# A minibinder against a bacterial primase/polymerase domain

The target was a bacterial DNA primase/polymerase bifunctional N-terminal domain-containing protein: MENIKVLEQLYRYIAHGYSLFPVHSVKDSKCTCANKDCKSIGKHSKTYNGLMNATNNIKTIKEMSNLWIDSNIGIATGRVSGIVVLDVDPRDDGDELLRVLTAQYQDLPRTVTALSGGGGLHYYFKYPESGIMSRNAFRSGLDFKSDDDWIIAPQSIHKSGQTYKWQEGFSPSDIPLALLPEWLHNLITS

The starting design was a helical minibinder of 64 residues: VSEKKKETLRDDIELLRELIATGEARLASDDPAVRAAFRSSPLSAAFLEEIKIKLERFERELRQ

Computed backbone of the complex, before any changes:
């Protein structure tokens, strides 16, 4: 029963063109990696080349189904999944810096949006045909995730015990991905 | 403070300074329509004061 629910969620992501890899999860506020000093609780690959071996192949997912039990879900960002993600962390002022950016430039368009388990937001956009690089901490609390990077996906578990969730009405099945705003594209590449 | 953190703070500071300068120029405009449009925008006087406080904090962090 639980295995069927996990596989169904993975298949939905694959249907949207996302390439996935298994990530350690959280049990009793501890990482499933079993390292008591883990610095990346619920946020690092279960497998050696996880991100590099992210897959959108249903057959591969089925063959590895036991690996996905009690796993968090990683989506490889960039060209491989056709998405880029603006990762907003309010603990590092990311929500305030985003307010400043949108006041200076323009509001973000409506798009696929996830609520992080830590109280943040993940905004998904189409990967631009020209390509774009990832840029970590391009402003305080703001990461831009594209090629060679990844984002943790709903229904993953945060170290706080909260679940990553699609914002109601803003899941990949509810709303199309917006184009990356030109001002944001220019900011990342400047 | 790491060099990466300092780089991020410099980018933050540049952004905050630019927004403050824009808002203050609009408040000081000789054109009453420009001043009225600013007062109805998200760049309110209260928001500018929040931004100035944030700028001071970031400038202090950069010096550490």
């Amino acid at each position: 029963m639980e295995n069927i629910k996990v596989l169904e969620q993975l298949y939905r992501y694959i249907a949207h063109g996302y390439s996935l890899f298994p990530v350690h999860s959280v049990k009793d506020s501890k990482c499933t990696c079993a390292n008591k000093d883990c610095k990346s609780i619920g946020k690092h690959s279960k497998t050696y080349n996880g991100l590099m071996n992210a897959t959108n192949n249903i057959k591969t997912i089925k063959e590895m189904s036991n690996l996905w039990i009690d796993s968090n879900i990683g989506i490889a960002t960039g060209r491989v999944s056709g998405i880029v993600v603006l990762d907003v962390d309010p603990r590092d002022d990311g929500d305030e810096l985003l307010r400043v950016l949108t006041a200076q430039y323009q509001d973000l368009p409506r798009t696929v949006t996830a609520l992080s388990g830590g109280g943040g937001l993940h905004y998904y956009f189409k990967y631009p045909e020209s390509g774009i690089m990832s840029r970590n901490a391009f402003r305080s609390g703001l990461d831009f995730k594209s090629d060679d990077d990844w984002i943790i996906a709903p229904q993953s578990i945060h170290k706080s015990g909260q679940t990553y969730k699609w914002q109601e009405g803003f899941s990949p099945s509810d709303i199309p991905l917006a184009l990356l705003p030109e001002w944001l594209h220019n900011l990342i590449t400047s | 403070v790491s060099e990466k953190k300092k780089e991020t703070l410099r980018d933050d500071i540049e952004l905050l300074r630019e927004l403050i300068a824009t808002g203050e120029a609009r408040l000081a405009s000789d054109d009453p329509a420009v001043r009225a449009a600013f007062r109805s925008s998200p760049l309110s006087a209260a928001f500018l004061e929040e931004i100035k406080i944030k700028l001071e904090r970031f400038e202090r962090e950069l010096r550490q």

The site on the target comprised a helical stretch from E96 to Y105, the nearby loop residue D93, and a loop from R135 to S140. Binder helix 1 lay across that loop and the target's V100, L101 and Q104, while helix 3 faced D93, E96, L97 and R99.

However reasonable they look, all structures and binding effects here were computed, not measured. Each round mutated the incumbent, meaning the best design up to that point.

## The two contact helices

Round 1 combined T8->L and F47->E. Binder T8 had hydrogen-bonded to the backbone of target A137 and rested against R139 and S140, while F47 had covered target R99, V100 and A103. The predicted interaction became far weaker than the incumbent's, and no reliable complex emerged. Losing a hydroxyl at the loop or putting a charge beside V100 could each have been responsible.

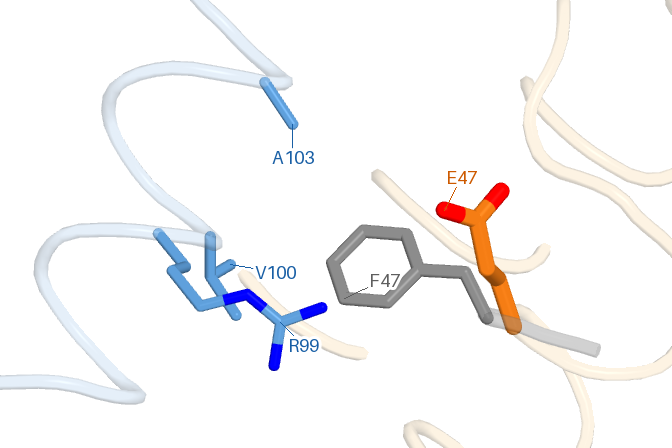
F47->E superposed on the incumbent's pose near target R99, V100 and A103, with the old side chain gray, the new one orange and target residues blue. Only one of the repeated predictions is pictured each time, with dashes for its possible hydrogen bonds; only those that persist from model to model count as bonds in the text.

Round 2 tested K54->L, replacing a lysine that formed salt bridges with target D93 and E96. Predicted affinity decreased. The leucine touched D93, E96 and L97 but could not pair with the acids. Elsewhere, binder K4 and D11 lost their contacts with the target loop, while K5 and D12 gained salt bridges to target D92 and R139. The cost may therefore have reflected this wider rearrangement as well as the missing charge.

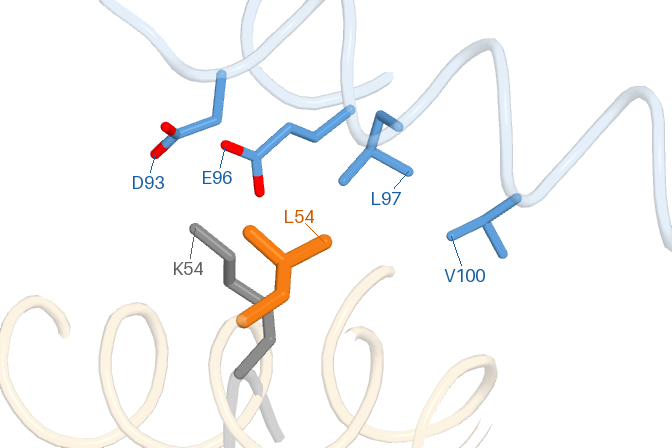
K54->L with target D93, E96, L97 and V100.

Round 3 paired K4->M with F58->I. Binder K4 had hydrogen-bonded to the backbone of target N136, and F58 had leaned on target L97. The modelled association was strongly disfavored relative to the incumbent, and the binder could not be placed with confidence. A polar contact and an aromatic ring had gone together, so neither could be singled out.

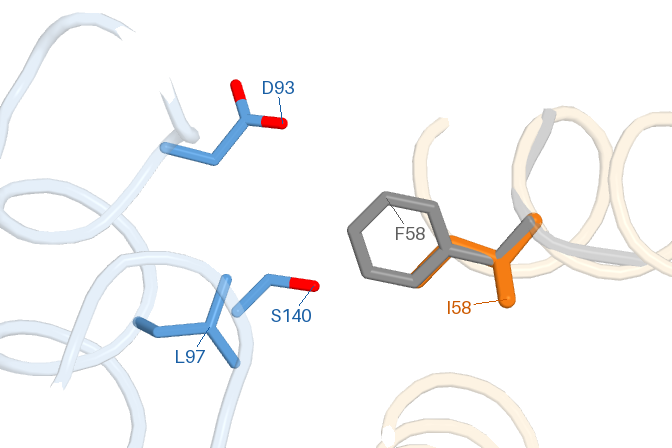
F58->I superposed on the incumbent's pose, with target D93, L97 and S140.

Round 4 made F47->Y, adding a hydroxyl to the ring that covered target R99, V100 and A103. The binder showed a predicted gain in affinity and became the incumbent. Y47 kept only the contact with R99, and binder T22 gained a hydrogen bond to target Q104. Tyrosine plausibly suited this partly polar edge, although the benefit may have come indirectly through a small shift in seating.

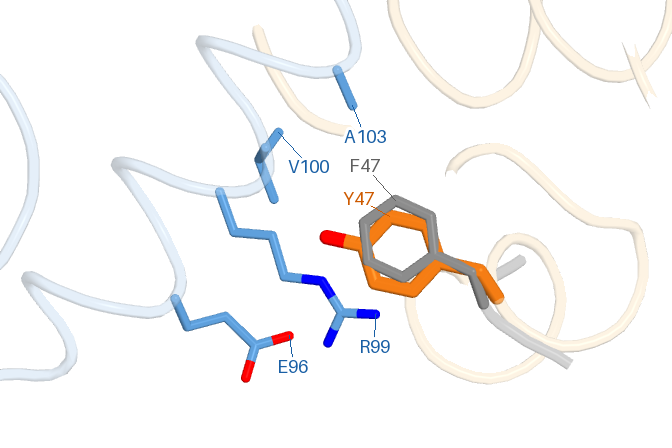
F47->Y with target E96, R99, V100 and A103.

## Around the helical bundle

Round 5 introduced D12->S. The aspartate had touched target L97 and hydrogen-bonded to both the backbone and side chain of S140. The mutation sharply reduced predicted affinity, leaving no dependable binding arrangement. A shorter, neutral serine probably could not replace a carboxylate that accepted hydrogen bonds from both parts of S140.

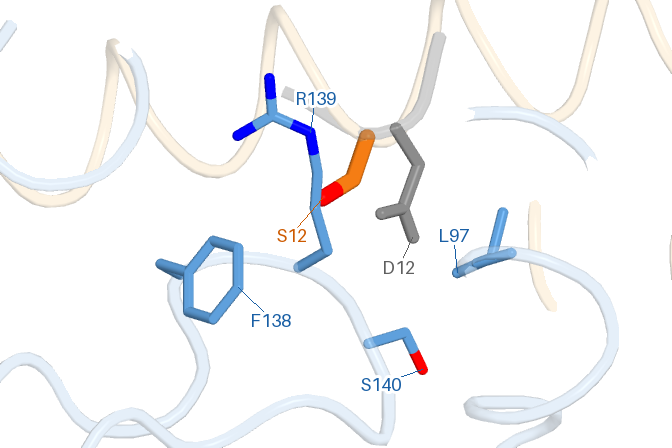
D12->S with target L97, F138, R139 and S140.

Round 6 made S40->A in binder helix 2, where the serine had no persistent contact with the target. The computed interaction was weaker than the incumbent's. The alanine also stayed clear of the target, so the contacts did not explain the loss.

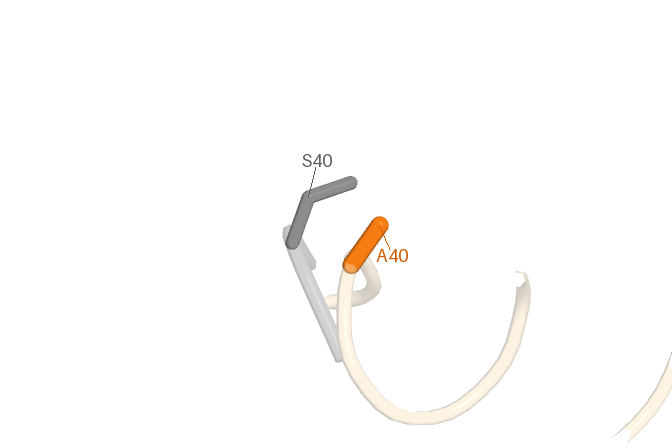
S40->A, with no target residue near enough to be drawn.

Round 7 tested L19->Q, at a leucine lying against target V100, A103 and Q104. Predicted affinity fell. The glutamine retained only V100, and the hydrogen bond from binder T22 to Q104 disappeared. A polar amide was probably a poor cover for this largely nonpolar patch.

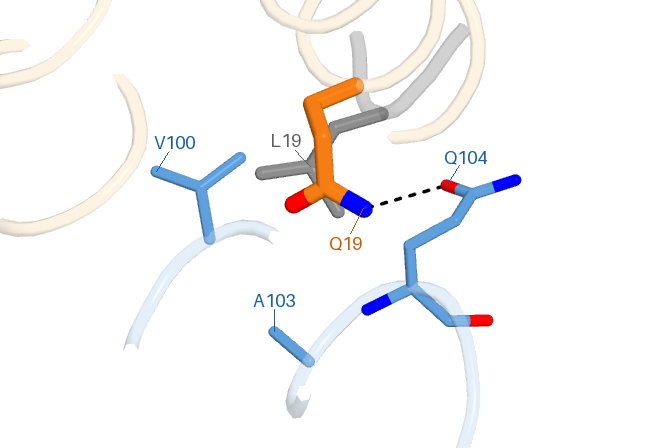
L19->Q with target V100, A103 and Q104.

Round 8 made F58->M, exchanging the ring beside target L97 for a flexible chain. Association was predicted to be heavily disfavored, and no trustworthy complex was obtained. Methionine was still hydrophobic, which suggested that side-chain shape mattered here, at least in this incumbent.

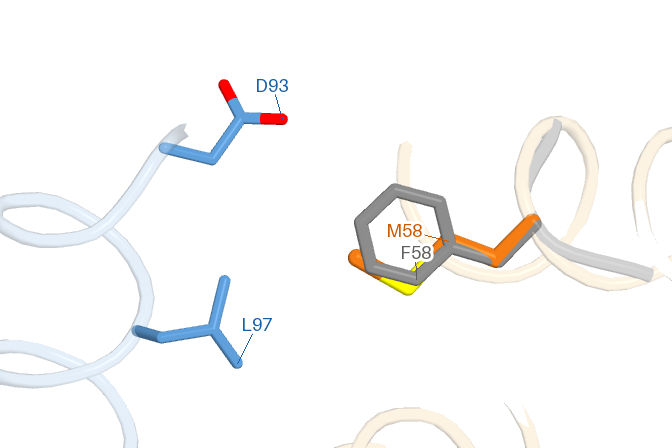
F58->M superposed on the incumbent's pose, with target D93 and L97.

## The face opposite V100 and Q104

Round 9 combined L15->Q and E18->D. Binder L15 had sat against target V100, L101 and Q104, whereas E18 had only grazed Q104 and Y105. The binder showed a large predicted loss in affinity, and its position on the target became uncertain. Burying a polar amide at position 15 seemed the likelier cause, though the mutations were not separated.

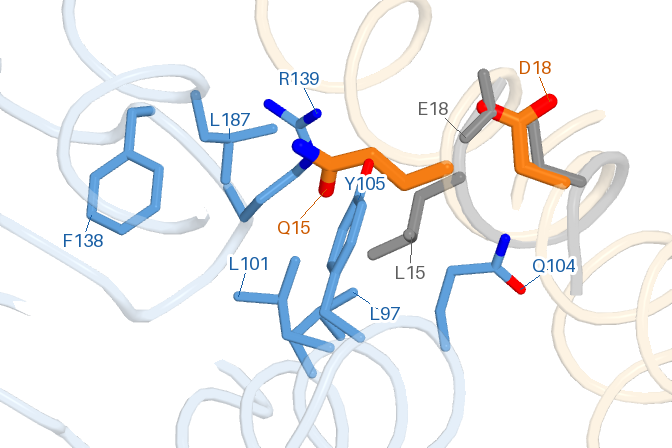
L15->Q and E18->D superposed on the incumbent's pose, with target L97, L101, Q104, Y105, F138, R139 and L187.

Round 10 paired L15->F with L19->V. Both leucines had contacted target V100 and Q104, with L15 also reaching L101 and L19 reaching A103. The pair greatly boosted predicted affinity, and this design, still carrying Y47, became the incumbent.

F15 kept the leucine's partners and extended to target R139, while V19 held V100 and Q104. Binder L43, I51 and F58 gained contacts with target A103, V100 and D93, respectively. The T22 hydrogen bond was lost, as were the contacts of binder D11 with R139 and D12 with L97. A larger ring and a smaller neighbour one turn away may have let the binder settle more snugly, but neither mutation could take the credit alone.

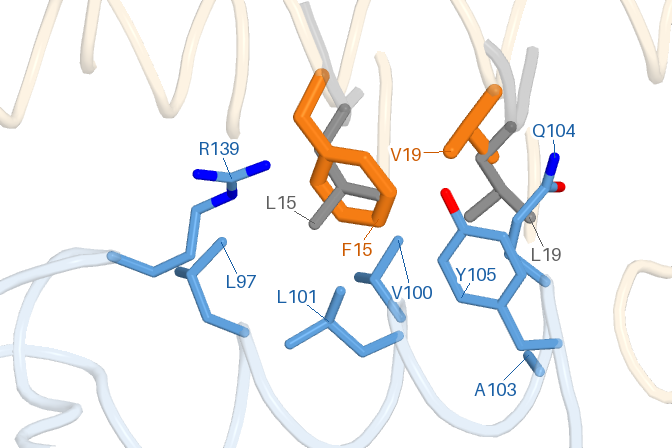
L15->F and L19->V with target L97, V100, L101, A103, Q104, Y105 and R139.

## The acidic patch and the R135 to S140 loop

Round 11 combined I51->M and K54->A. Binder I51 had rested on target V100, and K54 had formed salt bridges to D93 and E96. The modelled interaction was much weaker than the incumbent's. M51 still met V100, but A54 scarcely reached E96. Stripping both charge and bulk from position 54 may have exposed the acidic patch, though a poorer fit of methionine could also have contributed.

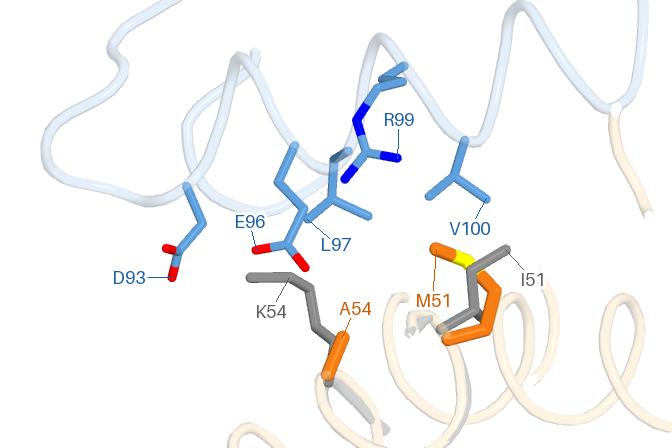
K54->A and I51->M with target D93, E96, L97, R99 and V100.

Round 12 repeated D12->S in the new incumbent, where the aspartate lay against target R139 and S140 and hydrogen-bonded to the backbone and side chain of S140. Predicted affinity dropped steeply. Serine kept only the backbone bond. Binder F15 exchanged its contact with Q104 for one with L97, and F58 reached S140. The carboxylate apparently helped to position the binder, and the improved packing nearby could not substitute for it.

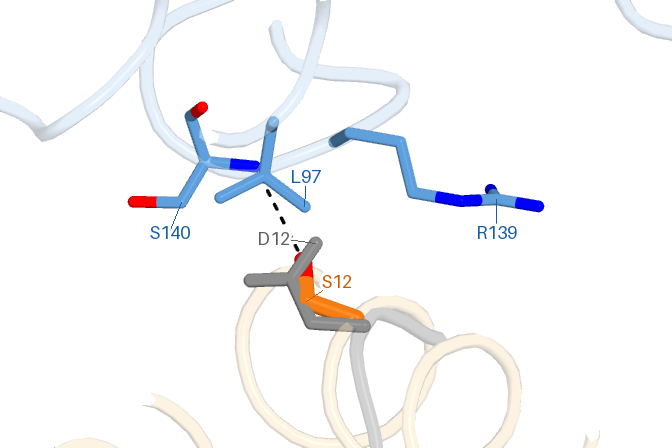
D12->S with target L97, R139 and S140.

Round 13 paired D11->R with R39->A. Binder D11 had only brushed target R135, F138 and R139, and R39 in helix 2 had made no lasting target contact. The predicted association was on par with the incumbent, which was retained. R11 hydrogen-bonded to the backbone of A137 and F138 but brought its positive charge close to R135 and R139, so attraction and repulsion may have cancelled. A39 remained away from the target.

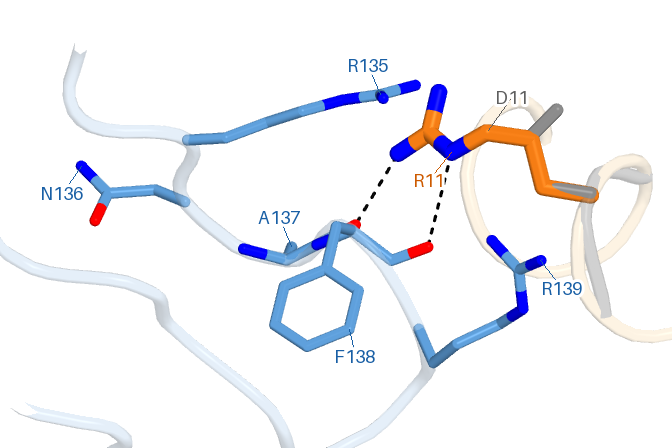
D11->R with target R135, N136, A137, F138 and R139.

Round 14 combined R57->M and F58->L. Binder R57 had formed a salt bridge with target D93, and F58 had touched D93 and L97. The binder showed rough parity in predicted affinity, and the mutations were not kept. Neither new side chain held a consistent target contact. Given round 8, this tolerance was surprising. Perhaps the repacked centre made this end less important, or leucine suited the binder's structure better than methionine had.

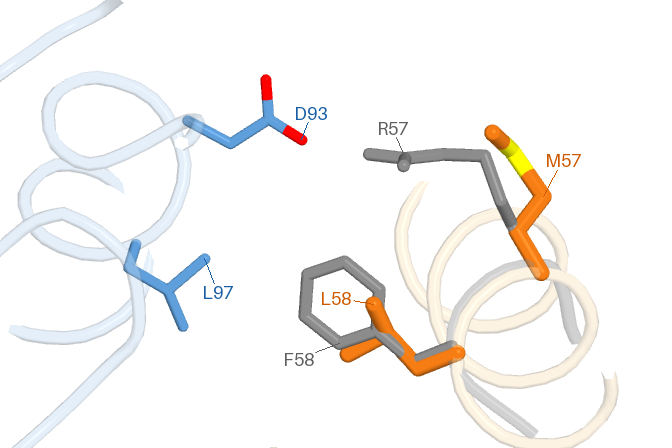
F58->L and R57->M with target D93 and L97.

Round 15 returned to K54->L, again removing salt bridges to target D93 and E96. This time the mutation did not appreciably alter predicted affinity, and the incumbent stayed. L54 lay against E96, while binder E61 came near the like-charged D93. Unlike in round 2, no loop contacts were lost, suggesting that the value of the lysine depended on how firmly the rest of the binder was seated.

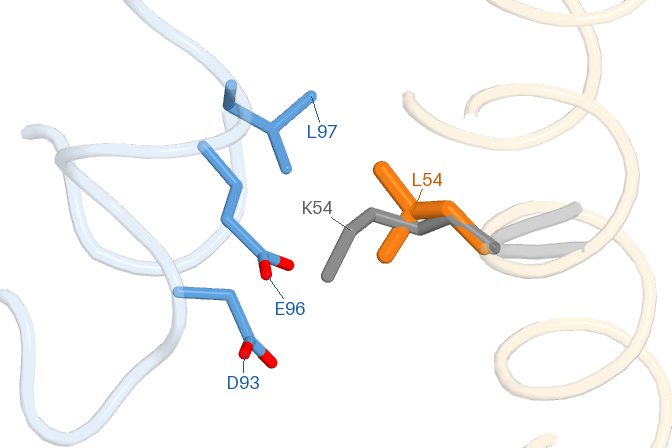
K54->L with target D93, E96 and L97.

Round 16 joined D12->S with I51->V. Binder D12 had contacted target R139 and hydrogen-bonded to S140, and I51 had touched V100. The computed interaction was far weaker. S12 again kept only its backbone bond to S140, and V51 hardly reached V100. Binder Y47 gained contact with V100, V19 lost Q104, and F15 and F58 picked up L97 and S140 as in round 12. Since D12->S alone had caused a large loss, little could be learned about the valine.

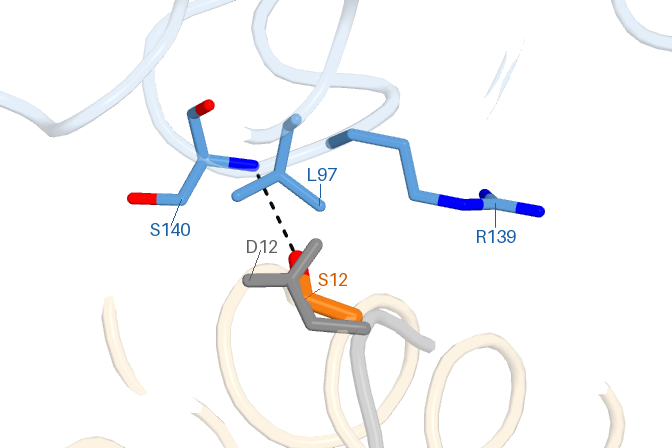
D12->S with target L97, R139 and S140.

Round 17 made D11->E, lengthening an acid that skimmed target R135, F138 and R139. Predicted affinity was maintained, and the incumbent stood. The glutamate remained just as marginal to those residues, so its extra reach apparently bought nothing.

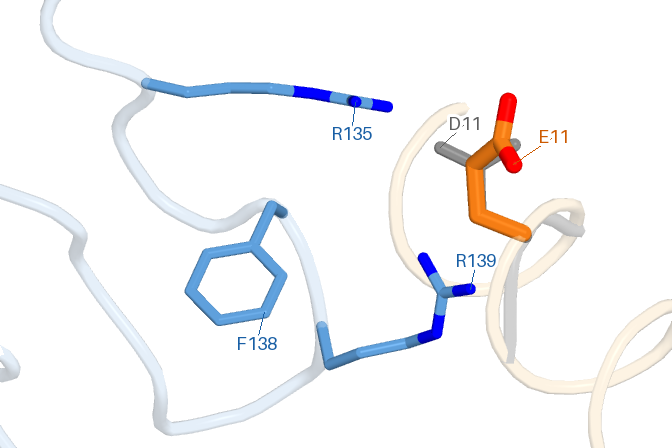
D11->E with target R135, F138 and R139.

## The interface as a whole

The best design was that of round 10, carrying F47->Y, L15->F and L19->V. Its complex was modelled with confidence, and it was predicted to bind far better than the start.

Its sequence was: VSEKKKETLRDDIEFLREVIATGEARLASDDPAVRAAFRSSPLSAAYLEEIKIKLERFERELRQ

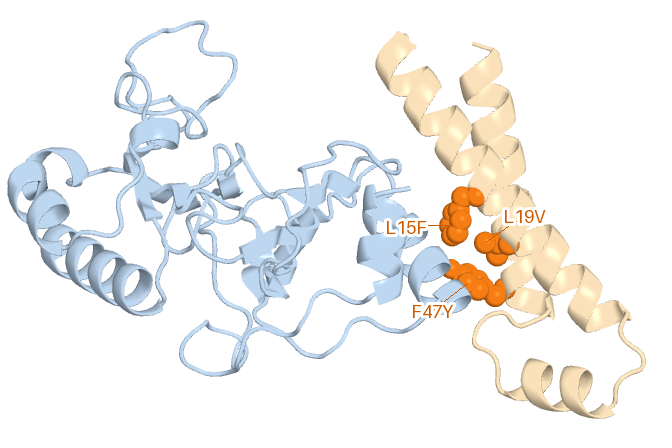
The final complex, with the target pale blue, the binder pale orange and side chains that differ from the start as orange spheres.

The predictions favored a nonpolar centre around target V100, supplied by binder F15, L16, V19 and I51, with P42 and L43 covering target A103. An aromatic ring at 15 together with a small branched residue at 19 was the best pairing tried. At 47 they favored tyrosine over phenylalanine. In the final model it lay against target R99 and hydrogen-bonded to the backbone of V100.

At the target loop, the clearest predicted preference was for aspartate at binder position 12, hydrogen-bonded to S140. T8 also bonded to the backbone of A137, though it was never mutated alone. Position 11 appeared tolerant.

On the other flank, binder E50 paired with target R99, K54 with D93 and E96, and R57 with D93, while F58 covered L97. Positions 54, 57 and 58 tolerated some substitutions once the centre had been repacked, but none improved on the original residues.

Above all, the predictions argued against serine at 12 and against polar side chains on the central patch. They also disfavored methionine at 58 before the repacking, and alanine at 54 combined with methionine at 51.